Side-chain chemistry of a minibinder against a thioredoxin family protein

A binding site made mostly of loops poses a mixed chemical problem. Nonpolar side chains that favor burial lie beside backbone groups that need hydrogen bonds, and a binder must cover the former without stranding the latter. Such a site on a thioredoxin family protein from Micrococcales was the target of a helical minibinder of 68 residues. All structures and effects described here were computed, and none was confirmed in the laboratory.

Target sequence: MDVTVLYFAGCPSWRTTVERVHMAAEQASVPVEVTTLAVETIEEAQRVGFAGSPTVWLEGTDPFGQPDAVPALACRVYATADGMAGSPTVRQLADALRQRAA

Starting binder sequence: SRARRRYLRRLRSAMRRYEREMAILARWVREKRARGDREGADHDLYLHGQLQVARRYALAEYRRVAAA

This is the structural model for those sequences.
Amino acid sequence: MDVTVLYFAGCPSWRTTVERVHMAAEQASVPVEVTTLAVETIEEAQRVGFAGSPTVWLEGTDPFGQPDAVPALACRVYATADGMAGSPTVRQLADALRQRAA
Amino acid sequence: SRARRRYLRRLRSAMRRYEREMAILARWVREKRARGDREGADHDLYLHGQLQVARRYALAEYRRVAAA
Repeated sequence: MDVTVLYFAGCPSWRTTVERVHMAAEQASVPVEVTTLAVETIEEAQRVGFAGSPTVWLEGTDPFGQPDAVPALACRVYATADGMAGSPTVRQLADALRQRAA
Repeated sequence: SRARRRYLRRLRSAMRRYEREMAILARWVREKRARGDREGADHDLYLHGQLQVARRYALAEYRRVAAA
């Protein structure tokens, strides 16, 4: 499965997200190939539909996409079981990987 | 146009969501500071600031589309 982690360099959480994708892939038993893609301008964000850093694509689709998502060159906030965070949790990523692989 | 009005509504919805999330984070900063959790409070304050940036981008896009 191709996984892309899109990021804005001003948001350091993307490194944690890459680590969590690998952990989630192991837990879900879904083989992944991870690529990172830097988004440096709002024009780039608009072109690719980047909704803030980090964004995770599973086969080119954002499993955490919001209906009101808009382009943003900023950190993204994820709702988790433990509150707001700057990255999806390993559990959220593992569930998303299992759903996509099914 | 319908597509334009729909996009303007999405932008307003996103800005309202950012505002709600910022209010939650601001409350958690206060609570975490009160219990001595400086690192957790600093993390939430950073996210709050980044939601402000995201809201500013959405507002700028709203103005651009509304003016077109």

In the starting model, the binder's first helix ran from the target loop around D68 and V70 to target M84, while its second helix lay against target L73, A74, C75 and V77. Each candidate carried one substitution and was compared with the baseline, meaning the best design up to that point.

The first candidate, L47->V, altered a leucine on the second helix that rested against target V77, M84 and A85. Predicted binding was greatly reduced, and the starting design remained the baseline. The variant could not be placed on the target with confidence. Valine is shorter than leucine and branches nearer the backbone, so it may have failed to fill the space among these nonpolar residues.

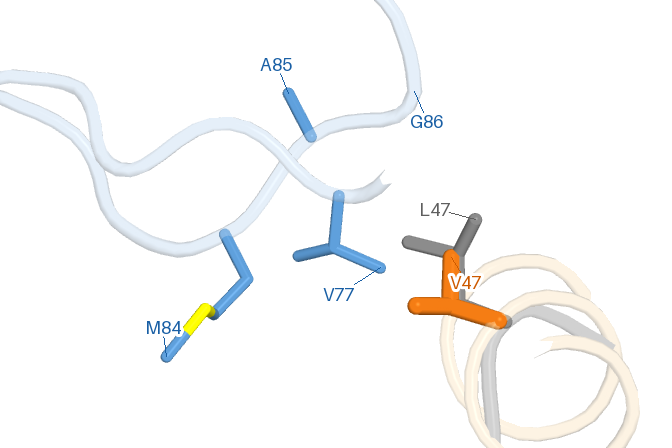
L47->V overlaid on the baseline pose, with the old side chain in gray, the new one in orange, and target V77, M84, A85 and G86 in blue. The close-ups each come from a single predicted structure, whose polar contacts are dashed; the text counts only contacts that most of the models share.

L47->E put a carboxylate in place of the same leucine, facing the same nonpolar cluster. This too reduced predicted binding sharply and left no reliable pose. Stripping water from a charge was probably costly here, and together the two variants suggested that the position needed both reach and hydrophobicity.

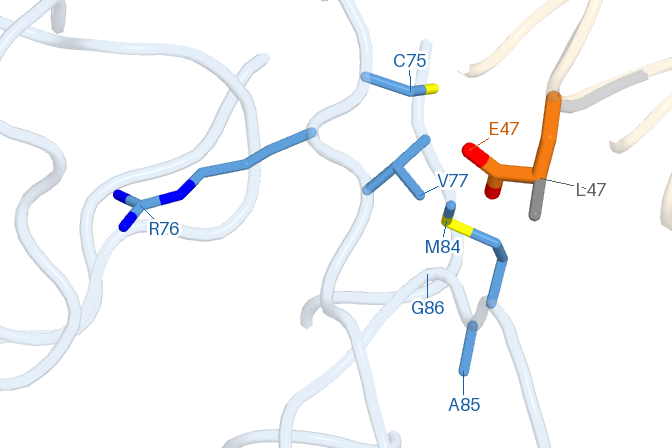
L47->E overlaid on the baseline pose, near target C75, R76, V77 and M84 through G86.

On the first helix, Y18->W enlarged a tyrosine that only grazed target V70. A large reduction in predicted binding followed, with no dependable model of the complex. So faint an original contact did not explain the result, although the indole may have needed more room than was available.

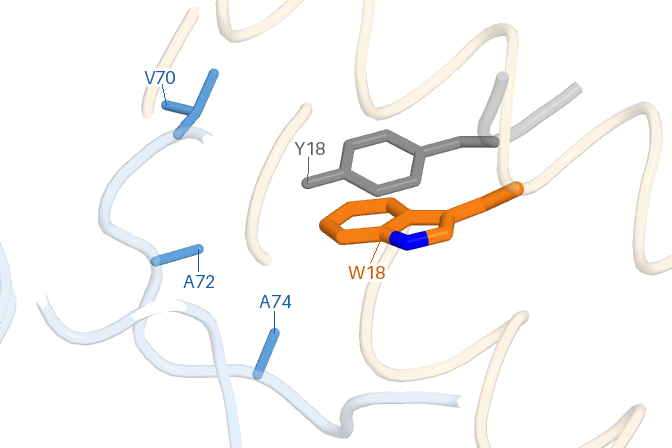
Y18->W beside target V70, A72 and A74.

Y57->E replaced a second-helix tyrosine whose side chain lay against target I42 and L73. Predicted binding was strongly reduced, and the binder's placement became uncertain. Either losing the ring or bringing a charge beside two aliphatic residues could have been responsible, and this candidate alone could not separate the two.

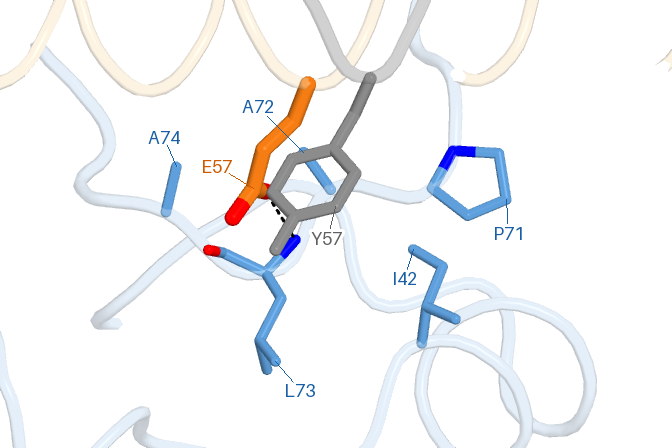
Y57->E with target I42 and P71 through A74.

The next candidate, Y46->N, exchanged a tyrosine in contact with target C75 for a short amide. It reduced predicted binding by a wide margin and yielded no trustworthy complex. Asparagine plausibly fell short of the surface that the ring had covered, and it is also a poorer helix former.

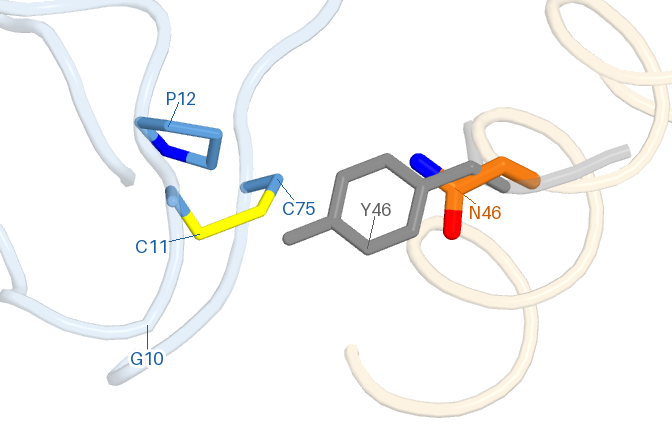
Y46->N near target G10, C11, P12 and C75.

V53->L lengthened an aliphatic side chain that touched target A74. Predicted binding was essentially unchanged, and the baseline kept its valine. Leucine met the same alanine and found no further partner, which suggested that the extra carbon was tolerated but had nothing to add.

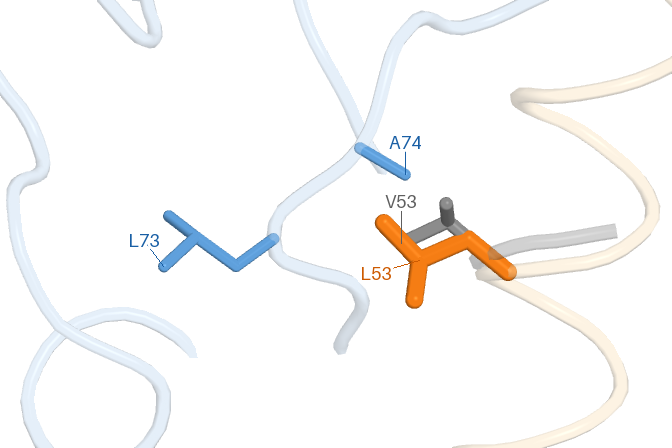
V53->L next to target L73 and A74.

In E21->Y, an aromatic ring took the place of a first-helix glutamate that leaned on target M84. Predicted binding was much reduced, and no convincing pose emerged. Aromatic rings often pair well with methionine, but this one may have been too bulky and rigid for a space occupied by a flexible chain.

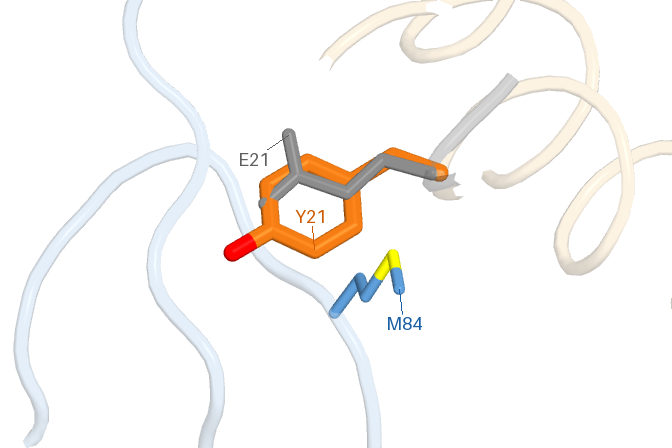
E21->Y beside target M84.

R17->K kept the positive charge of an arginine that contacted target Q66 and formed a salt bridge with target D68. The result was a steep reduction in predicted binding, without a well-defined complex. Charge alone was apparently insufficient, perhaps because lysine lacks the reach and the flat array of hydrogen-bond donors that arginine offers a carboxylate.

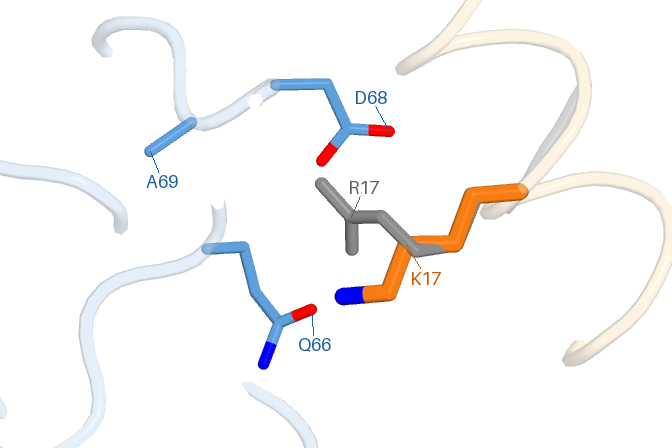
R17->K overlaid on the baseline pose, with target Q66, D68 and A69.

Y57->S substituted a small, neutral side chain for the tyrosine lying against target I42 and L73. Predicted binding improved, and this candidate became the baseline. The serine made no persistent contact with the target, so no new interaction accounted for the gain. The ring was evidently dispensable and may have fitted awkwardly, which made charge the likelier cause of the earlier glutamate result.

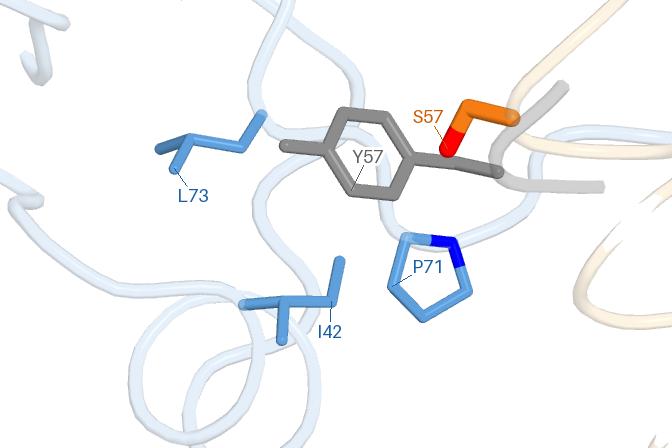
Y57->S with target I42, P71 and L73.

With S57 in place, L25->V shortened a first-helix leucine that pressed against target M84. Predicted binding was severely reduced, and the modelled arrangement was unreliable. Valine probably could not extend far enough from the helix to meet the methionine.

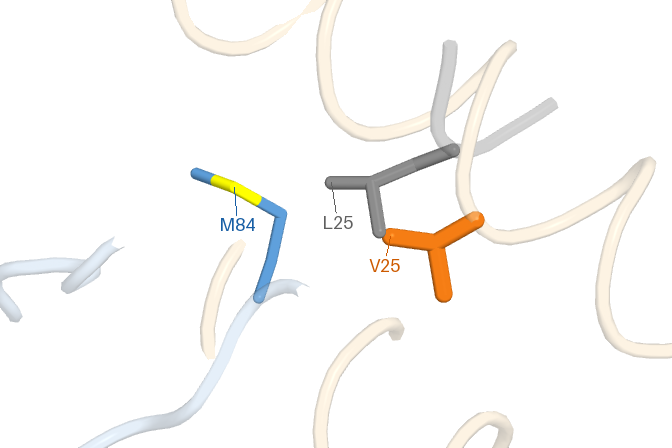
L25->V next to target M84.

R17->E reversed the charge of the arginine that lay along target Q66 and paired with target D68. The substitution greatly reduced predicted binding, leaving no credible pose. Glutamate would be expected to repel the aspartate, and alongside the lysine result this pointed to a specific preference for arginine.

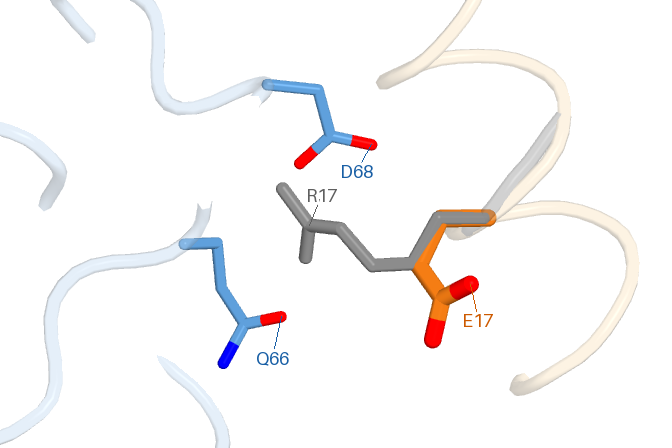
R17->E overlaid on the baseline pose, near target Q66 and D68.

One helical turn away, S13->H changed the binder serine that touched target D68 and hydrogen-bonded to it. Predicted binding was again far lower, and the complex could not be modelled with confidence. Histidine can also donate a hydrogen bond, but its ring was presumably too large for the close approach that serine allowed.

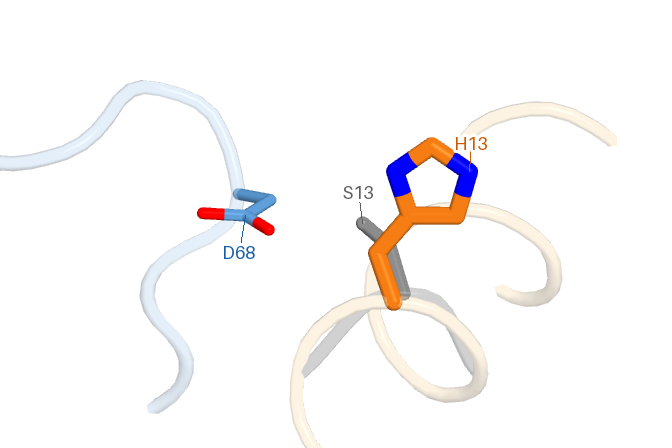
S13->H beside target D68.

A54->L added bulk to a second-helix alanine that made only glancing contact with target A74. A heavy reduction in predicted binding resulted, with no secure placement of the binder. The slight original contact need not have signalled an empty pocket, since a small residue may have been what let the helix sit close to the loop.

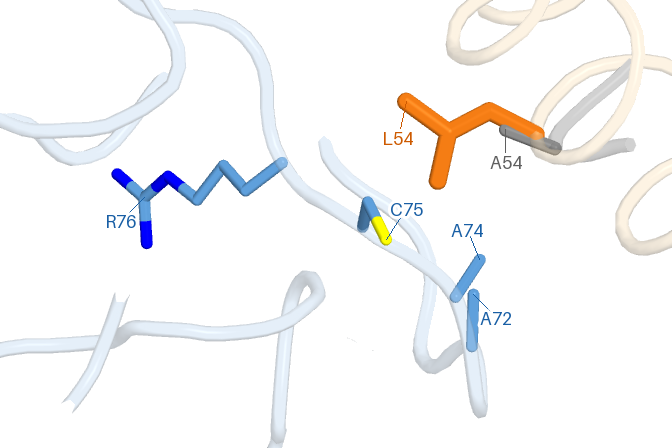
A54->L with target A72, A74, C75 and R76.

W28->Q replaced a first-helix tryptophan, which rested on target G83 and M84, with a flexible amide. Predicted binding was greatly improved, and Q28 joined S57 in the baseline. Glutamine kept both contacts and added a hydrogen bond to the backbone of target M84. Elsewhere, binder R10 gained contact with target D68, binder E21 reached target V77, and binder H43 formed a hydrogen bond to target S13, while binder L47 lost contact with target A85. The benefit likely came from satisfying a loop backbone group, possibly helped by a small resettling of the binder once the indole was gone.

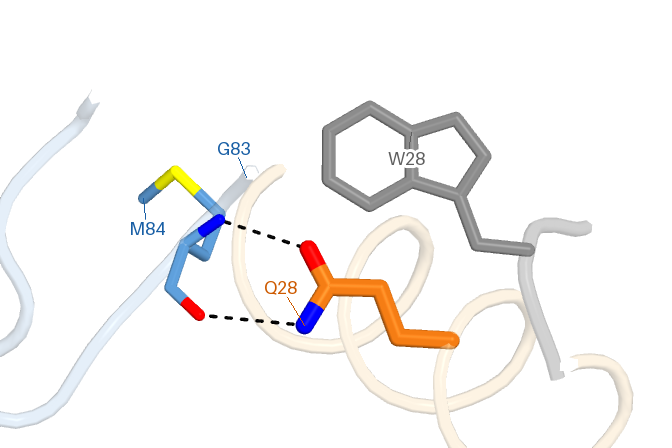
W28->Q next to target G83 and M84.

L25->K introduced a long, charged side chain where leucine contacted target M84. Relative to the new baseline, predicted binding was sharply reduced, and no dependable pose was obtained. Lysine had the length that valine lacked, but its ammonium group was probably a poor neighbor for methionine.

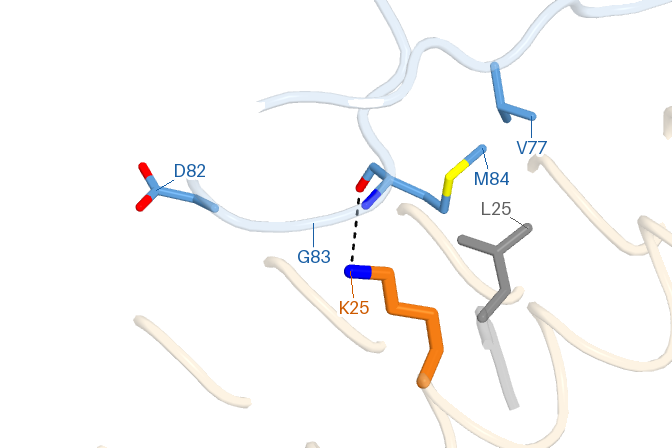
L25->K with target V77, D82, G83 and M84.

Q50->I placed a branched hydrocarbon where a second-helix glutamine touched target C11 and C75 and hydrogen-bonded to the backbone of the latter. Predicted binding was reduced substantially, and the binder's position was left unresolved. An isoleucine side chain cannot make that bond, so it may have covered a polar backbone group without giving it a partner.

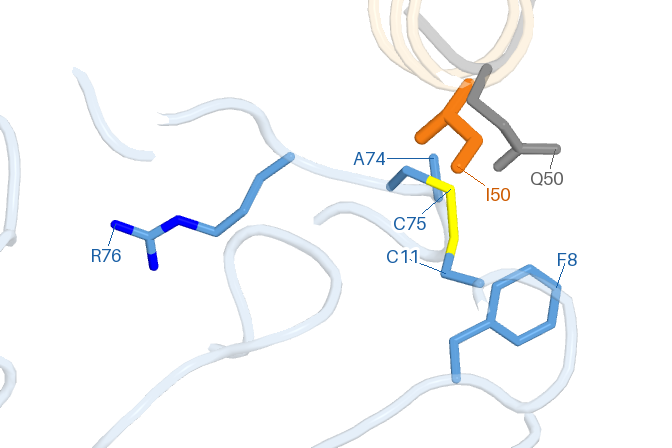
Q50->I overlaid on the baseline pose, near target F8, C11, A74, C75 and R76.

S57->Q lengthened the serine introduced earlier, which in this baseline merely brushed target I42. Predicted binding improved, and the substitution was retained. Glutamine lay against target L73 and hydrogen-bonded to its backbone, while binder V53 regained contact with target A74. A slender, neutral amide seemed to provide the reach that serine lacked without the bulk of tyrosine or the charge of glutamate. The comparison with glutamate was instructive, although it had been tested in the starting design, because the two are similar in shape but only glutamine's side chain ordinarily donates hydrogen bonds.

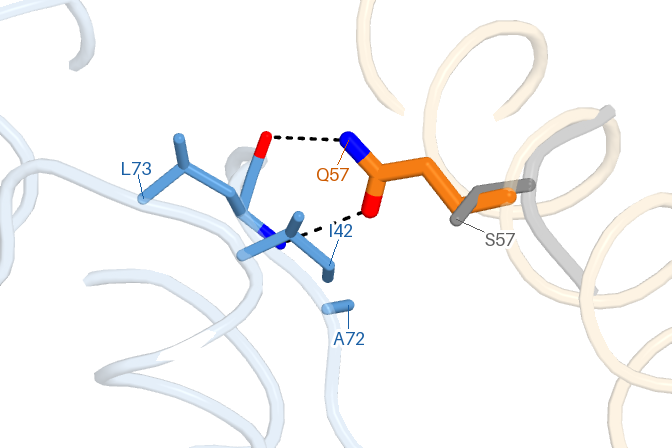
S57->Q with target I42, A72 and L73.

This last candidate was the best of the series. It differed from the start by W28->Q and Y57->Q, its interface was modelled with confidence, and its predicted binding was greatly improved over that of the starting design.

Final binder sequence: SRARRRYLRRLRSAMRRYEREMAILARQVREKRARGDREGADHDLYLHGQLQVARRQALAEYRRVAAA

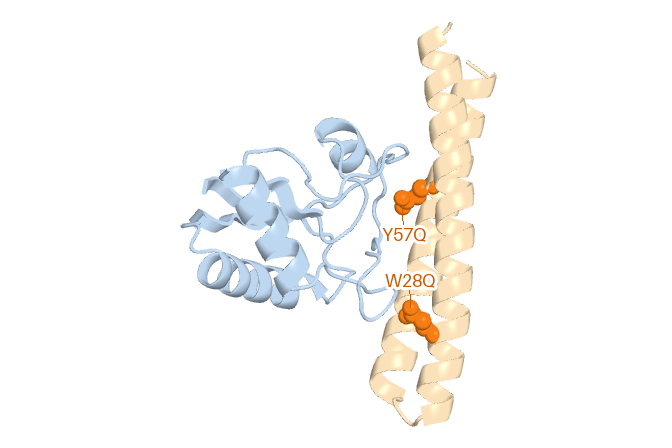
The whole final complex, with the target in pale blue, the binder in pale orange, and the side chains that differ from the start as orange spheres.

Taken together, the predictions favored a binder that offered neutral amides to the target's loop backbone, with glutamines at binder positions 28, 50 and 57 bonding to target M84, C75 and L73, respectively. At target D68 they favored arginine at binder position 17 and a small hydroxyl at position 13. The nonpolar surface called for leucine at binder position 25, against target M84, and at position 47, against target V77 and its neighbors. Binder Y46, which in the final model bonded to the backbone of target G10, was preferred to a short amide, while position 53 accepted either valine or leucine. Binder R10, L11, A14 and I24 also contacted the target but were never varied.

The predictions disfavored charge in place of either interface leucine, an acid at binder position 17 or 57, shorter side chains at 25, 46 and 47, and added bulk at 13, 18, 21 and 54. Even conservative exchanges such as lysine for arginine or valine for leucine carried a large predicted cost. Where the binder met loop backbone at positions 28, 50 and 57, the models preferred a hydrogen-bonding glutamine to the aromatic or aliphatic alternative tested.